# Editing a nanobody against ferredoxin CarAc

The target is ferredoxin CarAc from Pseudomonadota.

Target sequence: MNQIWLKVCAASDMQPGTIRRVNRVGAAPLAVYRVGDQFYATEDTCTHGIASLSEGTLDGDVIECPFHGGAFNVCTGMPASSPCTVPLGVFEVEVKEGEVYVAGEKK

Starting nanobody, numbered sequentially along the chain: QLQLVESGGGLVQAGGSMRLSCAASGSIIGNVMGWHRQAPGKQRELVAAIQDDVELYDDSVKGRFTISRDNTKNTVYLQMNSLKVEDTAVYYCARLEPKHLEAEYWGQGTQVTVSS

All structures and outcomes here are computed predictions, not measurements.

## The CDR2 strand

Problem 1. What happens when the binder's CDR2 trades an aromatic ring for a branched side chain, Y57I?

Solution. The result is a large predicted loss. Binder Y57 forms a backbone hydrogen bond with target W5 and rests against target K7 and Y101. With isoleucine, no reliable binding arrangement emerges, suggesting that the broad ring matters. The starting design stays.

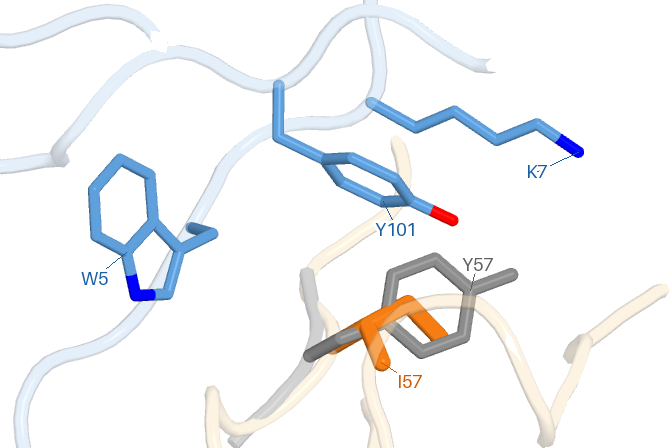
Y57I is overlaid on the earlier pose, with the old side chain gray, the new one orange, and target W5, K7 and Y101 blue. Throughout, dashed lines are the polar contacts of just the one model drawn; the text goes by what most predictions agree on, which may be fewer bonds.

Problem 2. How do three neighboring CDR2 edits, V54L, E55H and L56N, fare?

Solution. They bring a large predicted loss. Originally, binder V54 touches target N23 and V25, binder E55 forms a salt bridge with target K7, and binder L56 meets target I4, L6 and V25. The variant cannot be placed confidently. Removing either the charge or the hydrophobic leucine could be responsible.

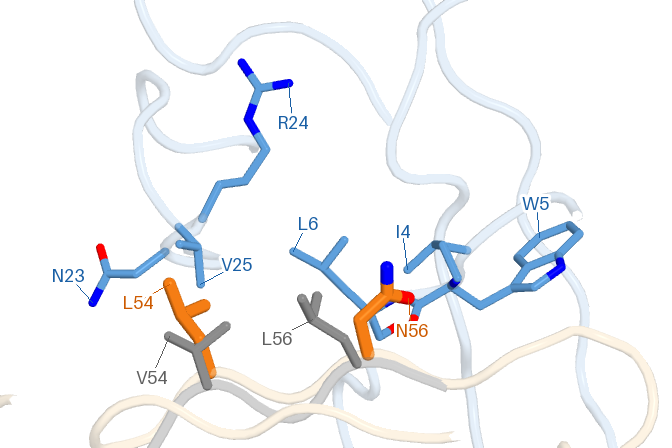
L56N and V54L are overlaid on the earlier pose near target I4, L6, N23 and V25.

## CDR1 and the neighboring loops

Problem 3. What does N31Y, a larger aromatic side chain in CDR1, do?

Solution. It gives a predicted gain and is carried forward. Neither asparagine nor tyrosine touches the target consistently, so the contacts do not explain why.

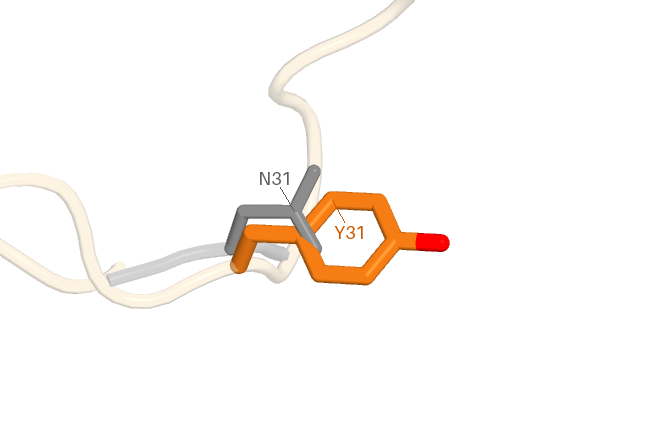
N31Y is shown with no target residue close enough to draw.

Problem 4. What follows from V54I and E55I in CDR2, with A103P in CDR3?

Solution. A large predicted loss follows, with no dependable model of the complex. Isoleucine cannot replace binder E55's salt bridge to target K7. Binder A103 has no lasting contact, but proline could distort its loop, so the cause remains open.

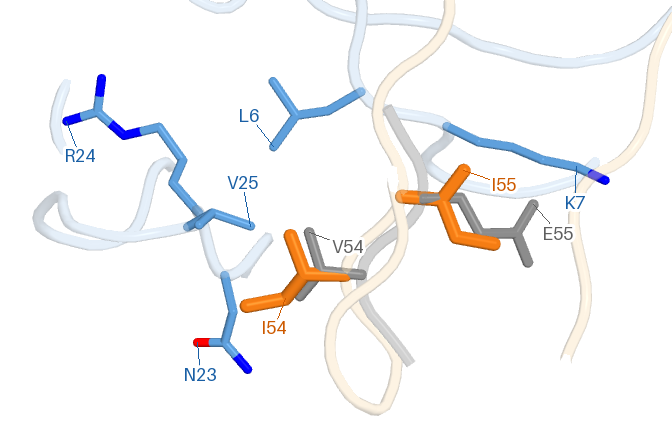
V54I and E55I are overlaid on the earlier pose beside target K7, N23 and V25.

Problem 5. How does CDR2 respond to E55M, L56F and Y57W?

Solution. The predicted loss is large, and the binder's placement becomes uncertain. Methionine removes the charge facing target K7, while bigger side chains may crowd target I4, L6 and Y101. Added hydrophobic bulk helps only where it fits.

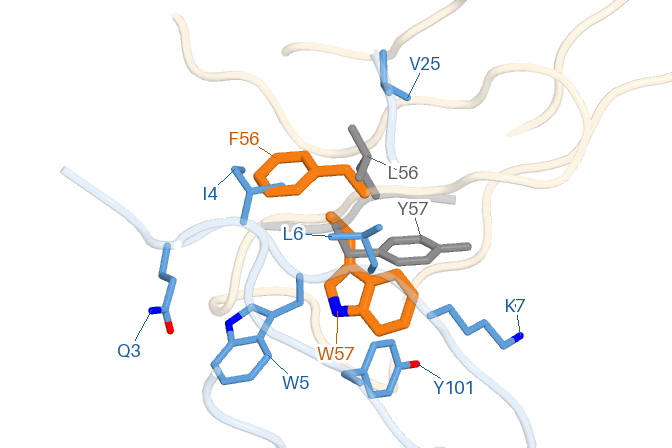
Y57W and L56F are overlaid on the earlier pose near target I4, W5, L6 and Y101.

Problem 6. What if two CDR2 acids become neutral through E55Q and D58Y?

Solution. This is a predicted loss. Binder Q55 keeps the backbone hydrogen bond and packing with target K7, but lacks the salt bridge. Binder D58 hydrogen-bonds to target N2, whereas tyrosine only grazes target N2 and Q3. Either missing polar interaction could matter.

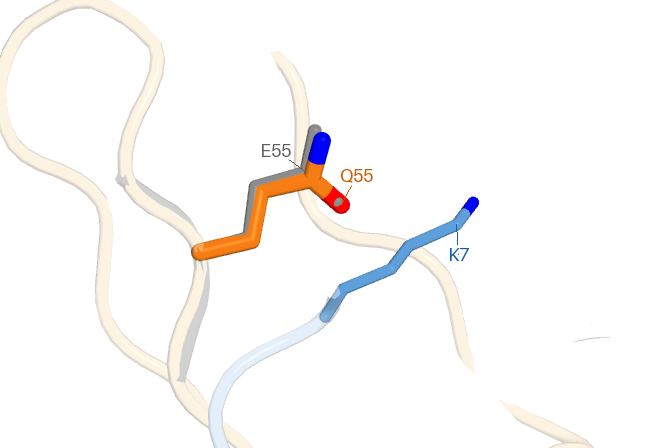
E55Q is shown beside target K7.

Problem 7. How do the conservative binder edits V32L in CDR1 and E97D in CDR3 fare?

Solution. Together they yield a predicted gain, and both join N31Y in the best design so far. Binder V32 only brushes target V25, while the longer leucine settles against it. Binder position 97 has no regular contact either way. The hydrophobic contact is the likelier explanation, though neither edit is tested alone.

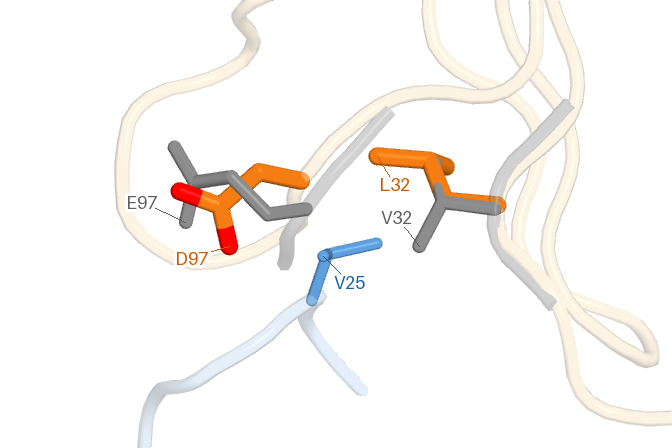
V32L and E97D are shown with target V25.

Problem 8. What comes of Y31L in CDR1 with H100F in CDR3?

Solution. The prediction is essentially unchanged, and neither edit is kept. Neither position holds a target contact before or after. Binder framework residue L46 loses its contact with target I4, with no evident net cost.

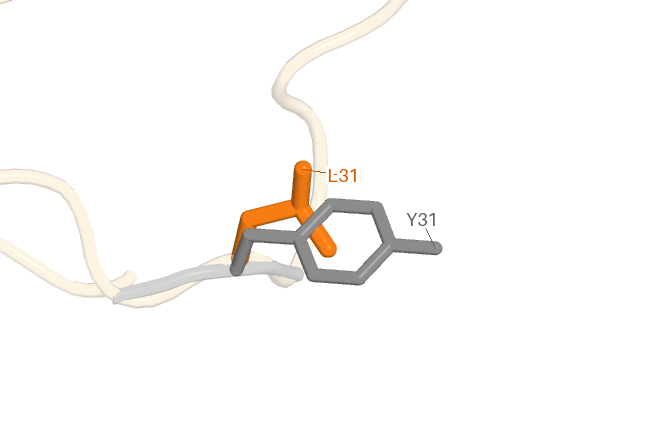
Y31L is shown with no target residue within drawing range.

## Along the target's N-terminal strand

Problem 9. What is the effect of L56F, Y57F and D58P in CDR2?

Solution. The effect is a large predicted loss, with no trustworthy placement. In the best design so far, these positions meet target N2, I4, W5, L6, K7 and Y101. The edits enlarge the leucine, remove the tyrosine's hydroxyl and replace a hydrogen-bonding aspartate with rigid proline. Any of these might disturb the pairing of the two backbones.

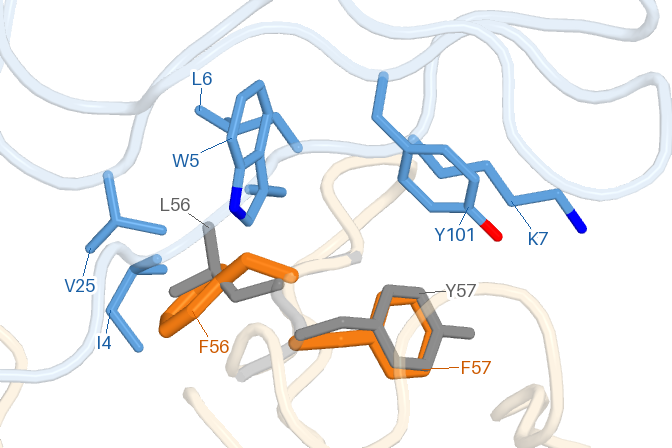
Y57F and L56F are shown near target I4, W5, L6, K7 and Y101.

Problem 10. How does one edit per CDR, G30N, E55I and A103P, turn out?

Solution. It produces a large predicted loss. Binder I55 retains glutamate's backbone bond and packing with target K7, and binder positions 30 and 103 still make no stable contact. Binder L46 leaves target I4, but that also happens in trial 8, so the contacts explain little.

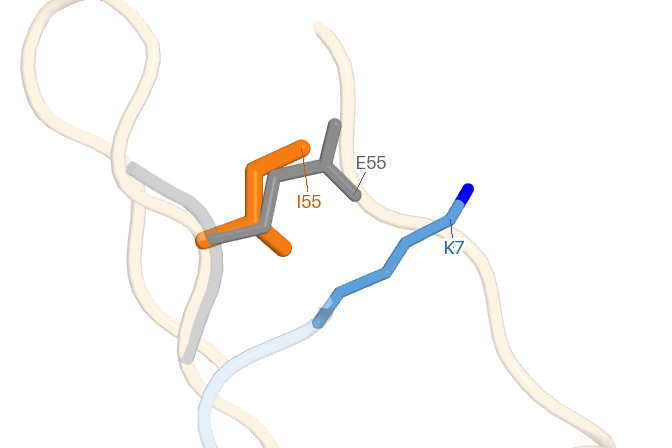
E55I is shown next to target K7.

Problem 11. What do V54P and Y57N in CDR2 do alongside P98Y in CDR3?

Solution. They cause a large predicted loss and leave the complex poorly defined. Asparagine probably cannot cover target K7 and Y101 as tyrosine does. Binder V54 lies against target V25 and binder P98 skims it, so adding one proline and removing another may also reshape that corner.

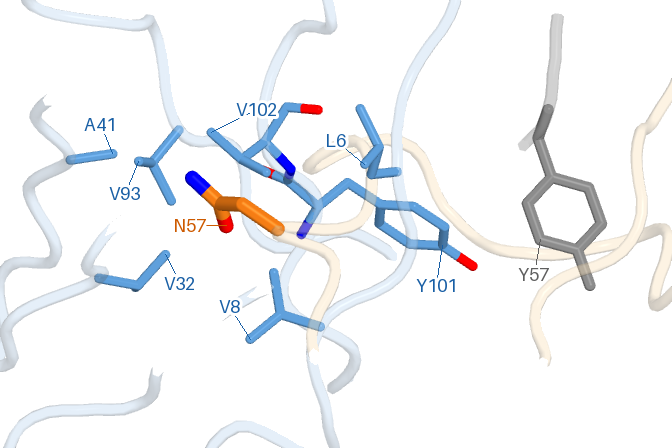
Y57N is overlaid on the earlier pose with target L6, V8, V93 and Y101.

Problem 12. What happens with L56D and Y57W in CDR2?

Solution. The pair gives a large predicted loss and no convincing arrangement. Binder L56 sits against target I4 and L6, where a charged aspartate would probably be costly to bury. Tryptophan may also fit the tyrosine's site poorly.

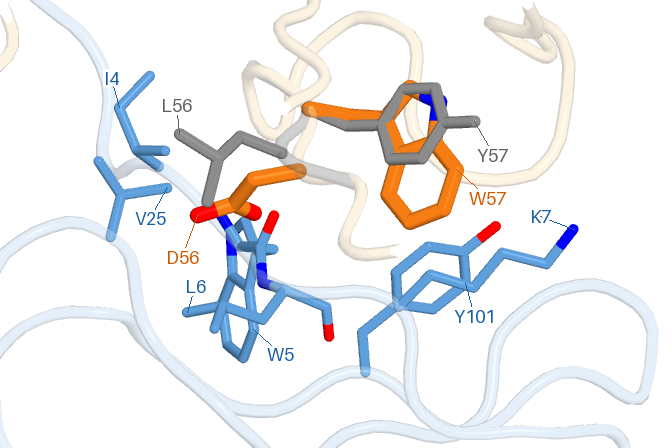
L56D and Y57W are overlaid on the earlier pose near target I4, L6, K7 and Y101.

Problem 13. Where do E55W and Y57N in CDR2, plus P98I in CDR3, lead?

Solution. They lead to a large predicted loss, with the binder's position unresolved. Both binder side chains lying against target K7 change at once, which plausibly matters more than binder P98's faint contact with target V25.

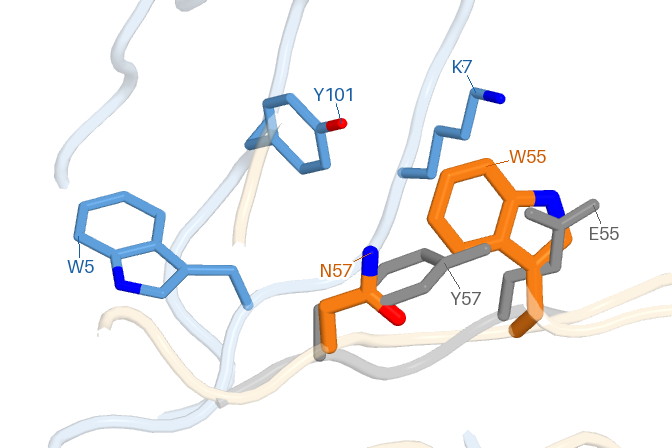
Y57N and E55W are overlaid on the earlier pose beside target W5, K7 and Y101.

## The target's N23–V25 loop and the adjacent strand

Problem 14. How do V54I and D58N in CDR2 fare with H100G in CDR3?

Solution. They earn a predicted gain, and all three are carried forward. Binder I54 keeps valine's contacts with target N23 and V25 and also reaches target R24. Binder N58 preserves the hydrogen bond to target N2, so that bond needs no charge. Binder position 100 makes no persistent contact either way.

The added reach may help, though it is not isolated. V54I also appears in trial 4, which suggests that its companions cause the loss there.

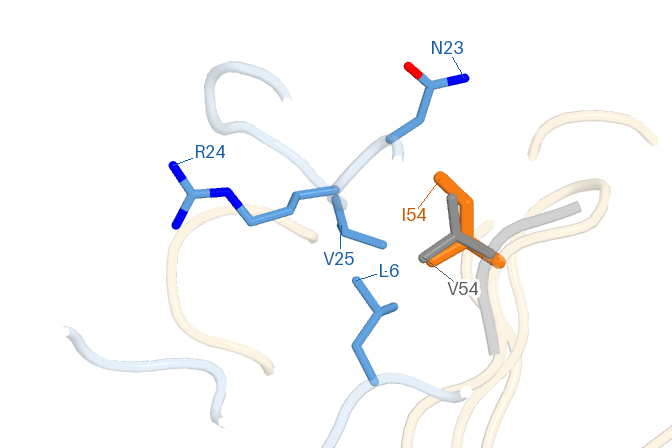
V54I is shown with target L6, N23, R24 and V25.

Problem 15. What results from Q51Y, L56I and Y57M in CDR2?

Solution. A large predicted loss results. Binder Y51 meets target V25 more fully than glutamine does, but binder I56 gives up target L6, and binder L46 parts from target I4. Binder M57 keeps the backbone bond to target W5 while losing target K7 and Y101. Backbone pairing seems insufficient without the surrounding packing.

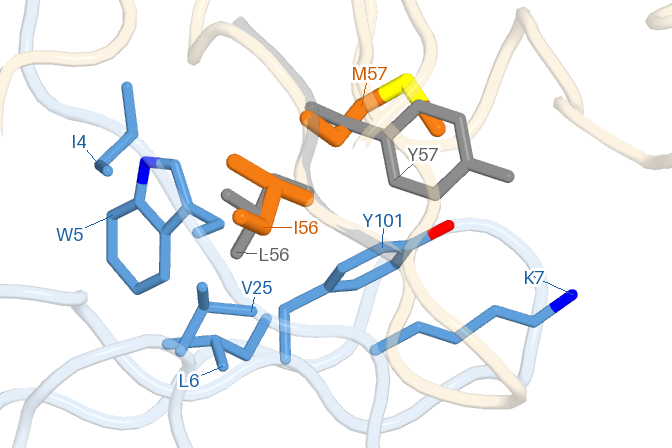
Y57M and L56I are shown near target I4, W5, L6, K7 and Y101.

Problem 16. What if L32F in CDR1 accompanies L56F and Y57K in CDR2?

Solution. The outcome is a large predicted loss, and the binder docks differently. Binder F32 touches target G26 as well as V25, while binder F56 moves from target I4 and L6 to target N23, R24 and V25. Binder K57 holds none of tyrosine's contacts, perhaps because it lacks the ring and would bring a positive charge near target K7.

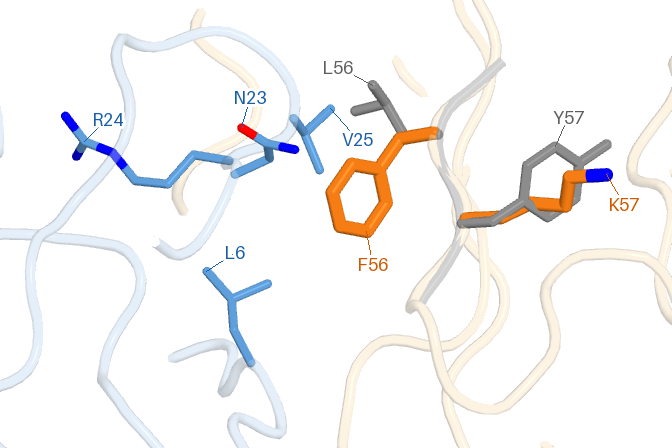
L56F and Y57K are shown with target L6, N23, R24 and V25, with the old binder overlaid on the new pose.

Problem 17. How does CDR2 take I54H together with Y57I?

Solution. It suffers a large predicted loss. Binder H54 retains target N23 but loses target R24 and V25. Binder I57 keeps its backbone bond and touches target W5 and Y101, but misses target K7. Both edits may contribute, and Y57I alone is costly in trial 1.

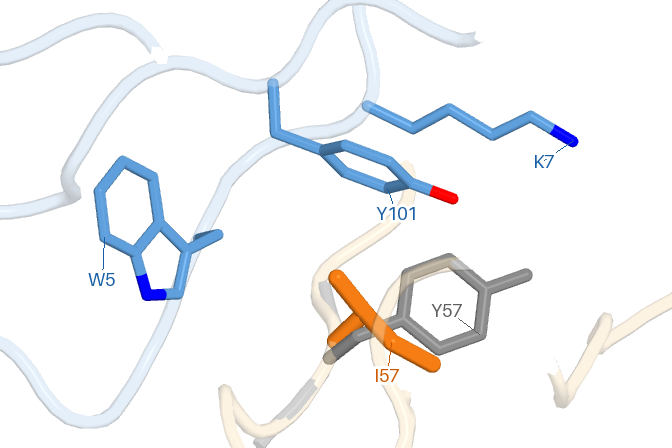
Y57I is shown with target W5, K7 and Y101.

Problem 18. What do L56I and N58Y in CDR2 bring?

Solution. They bring a large predicted loss. Binder Y58 still hydrogen-bonds to target N2, but binder I56 exchanges target L6 for V25 while staying on target I4. Binder L46 also loses target I4, and binder I54 loses target R24. As in trial 15, isoleucine's branch near the backbone may suit this site less well than leucine's shape.

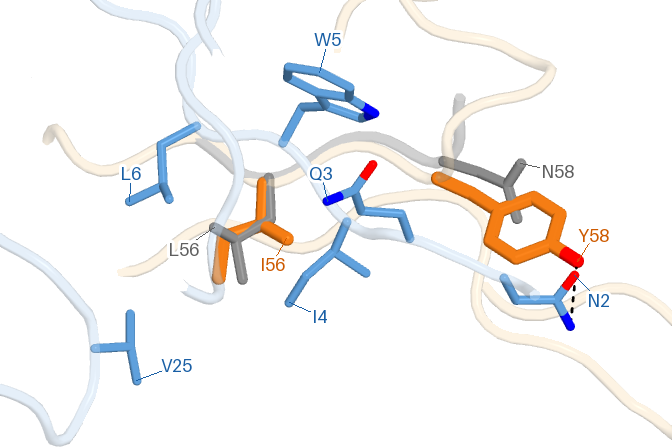
L56I and N58Y are shown near target N2, I4, L6 and V25.

Problem 19. What is the outcome of I54V, E55K and N58Q in CDR2?

Solution. The set gives a large predicted loss. Binder V54 no longer reaches target R24, and binder Q58 touches target N2 without a hydrogen bond. Binder K55 keeps only the backbone bond to target K7, and the salt bridge presumably gives way to repulsion between two lysines.

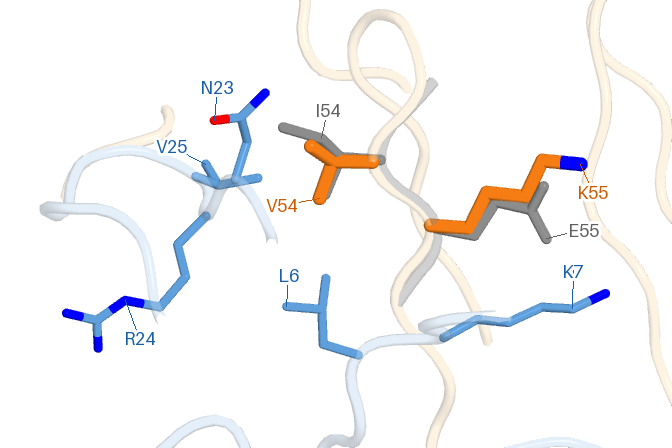
I54V and E55K are shown with target K7, N23, R24 and V25.

## The whole interface

The best design overall comes from trial 14 and carries N31Y, V32L, V54I, D58N, E97D and H100G. It is a large predicted gain over the start, and its interface is modelled with confidence.

Final sequence: QLQLVESGGGLVQAGGSMRLSCAASGSIIGYLMGWHRQAPGKQRELVAAIQDDIELYNDSVKGRFTISRDNTKNTVYLQMNSLKVEDTAVYYCARLDPKGLEAEYWGQGTQVTVSS

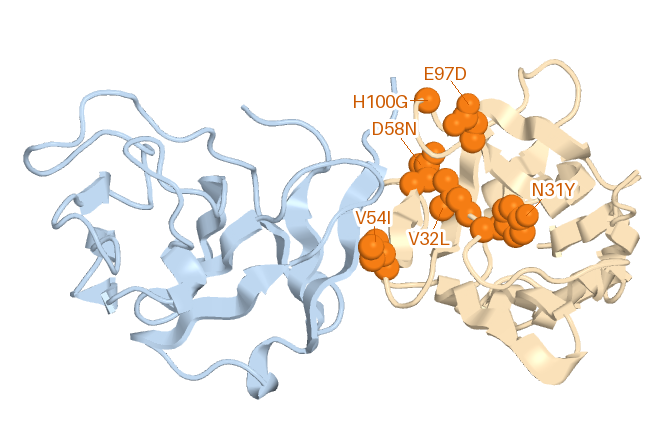
The final complex shows the target in pale blue and the binder in pale orange, with side chains that differ from the start as orange spheres.

The predictions favor a binder that pairs its backbone with the target's N-terminal stretch: binder E55, Y57 and D59 bond to target K7, W5 and Q3, respectively. The preferred binder side chains are glutamate at 55 facing target K7, leucine at 56 against target I4 and L6, and tyrosine at 57 against target K7 and Y101. At 58, a short aspartate or asparagine supplies a hydrogen bond to target N2.

Beside this strand, the predictions favor modestly larger aliphatic side chains, with binder L32 on target V25 and binder I54 across target N23 to V25. They also prefer binder Y31 to asparagine, for reasons the contacts do not reveal.

The framework contributes too, although no trial edits it. Binder E45 and L46 meet target N2 and I4, binder K62 forms a salt bridge with target E94 while lying against target W5 and Y101, and the backbone of binder G63 bonds to target Y101.

The predictions argue against removing or reversing the charge at binder position 55, putting polar, aromatic or differently branched residues at 56, and replacing the tyrosine at 57. Every trial that alters one of these three is a predicted loss, though only Y57I is tested alone.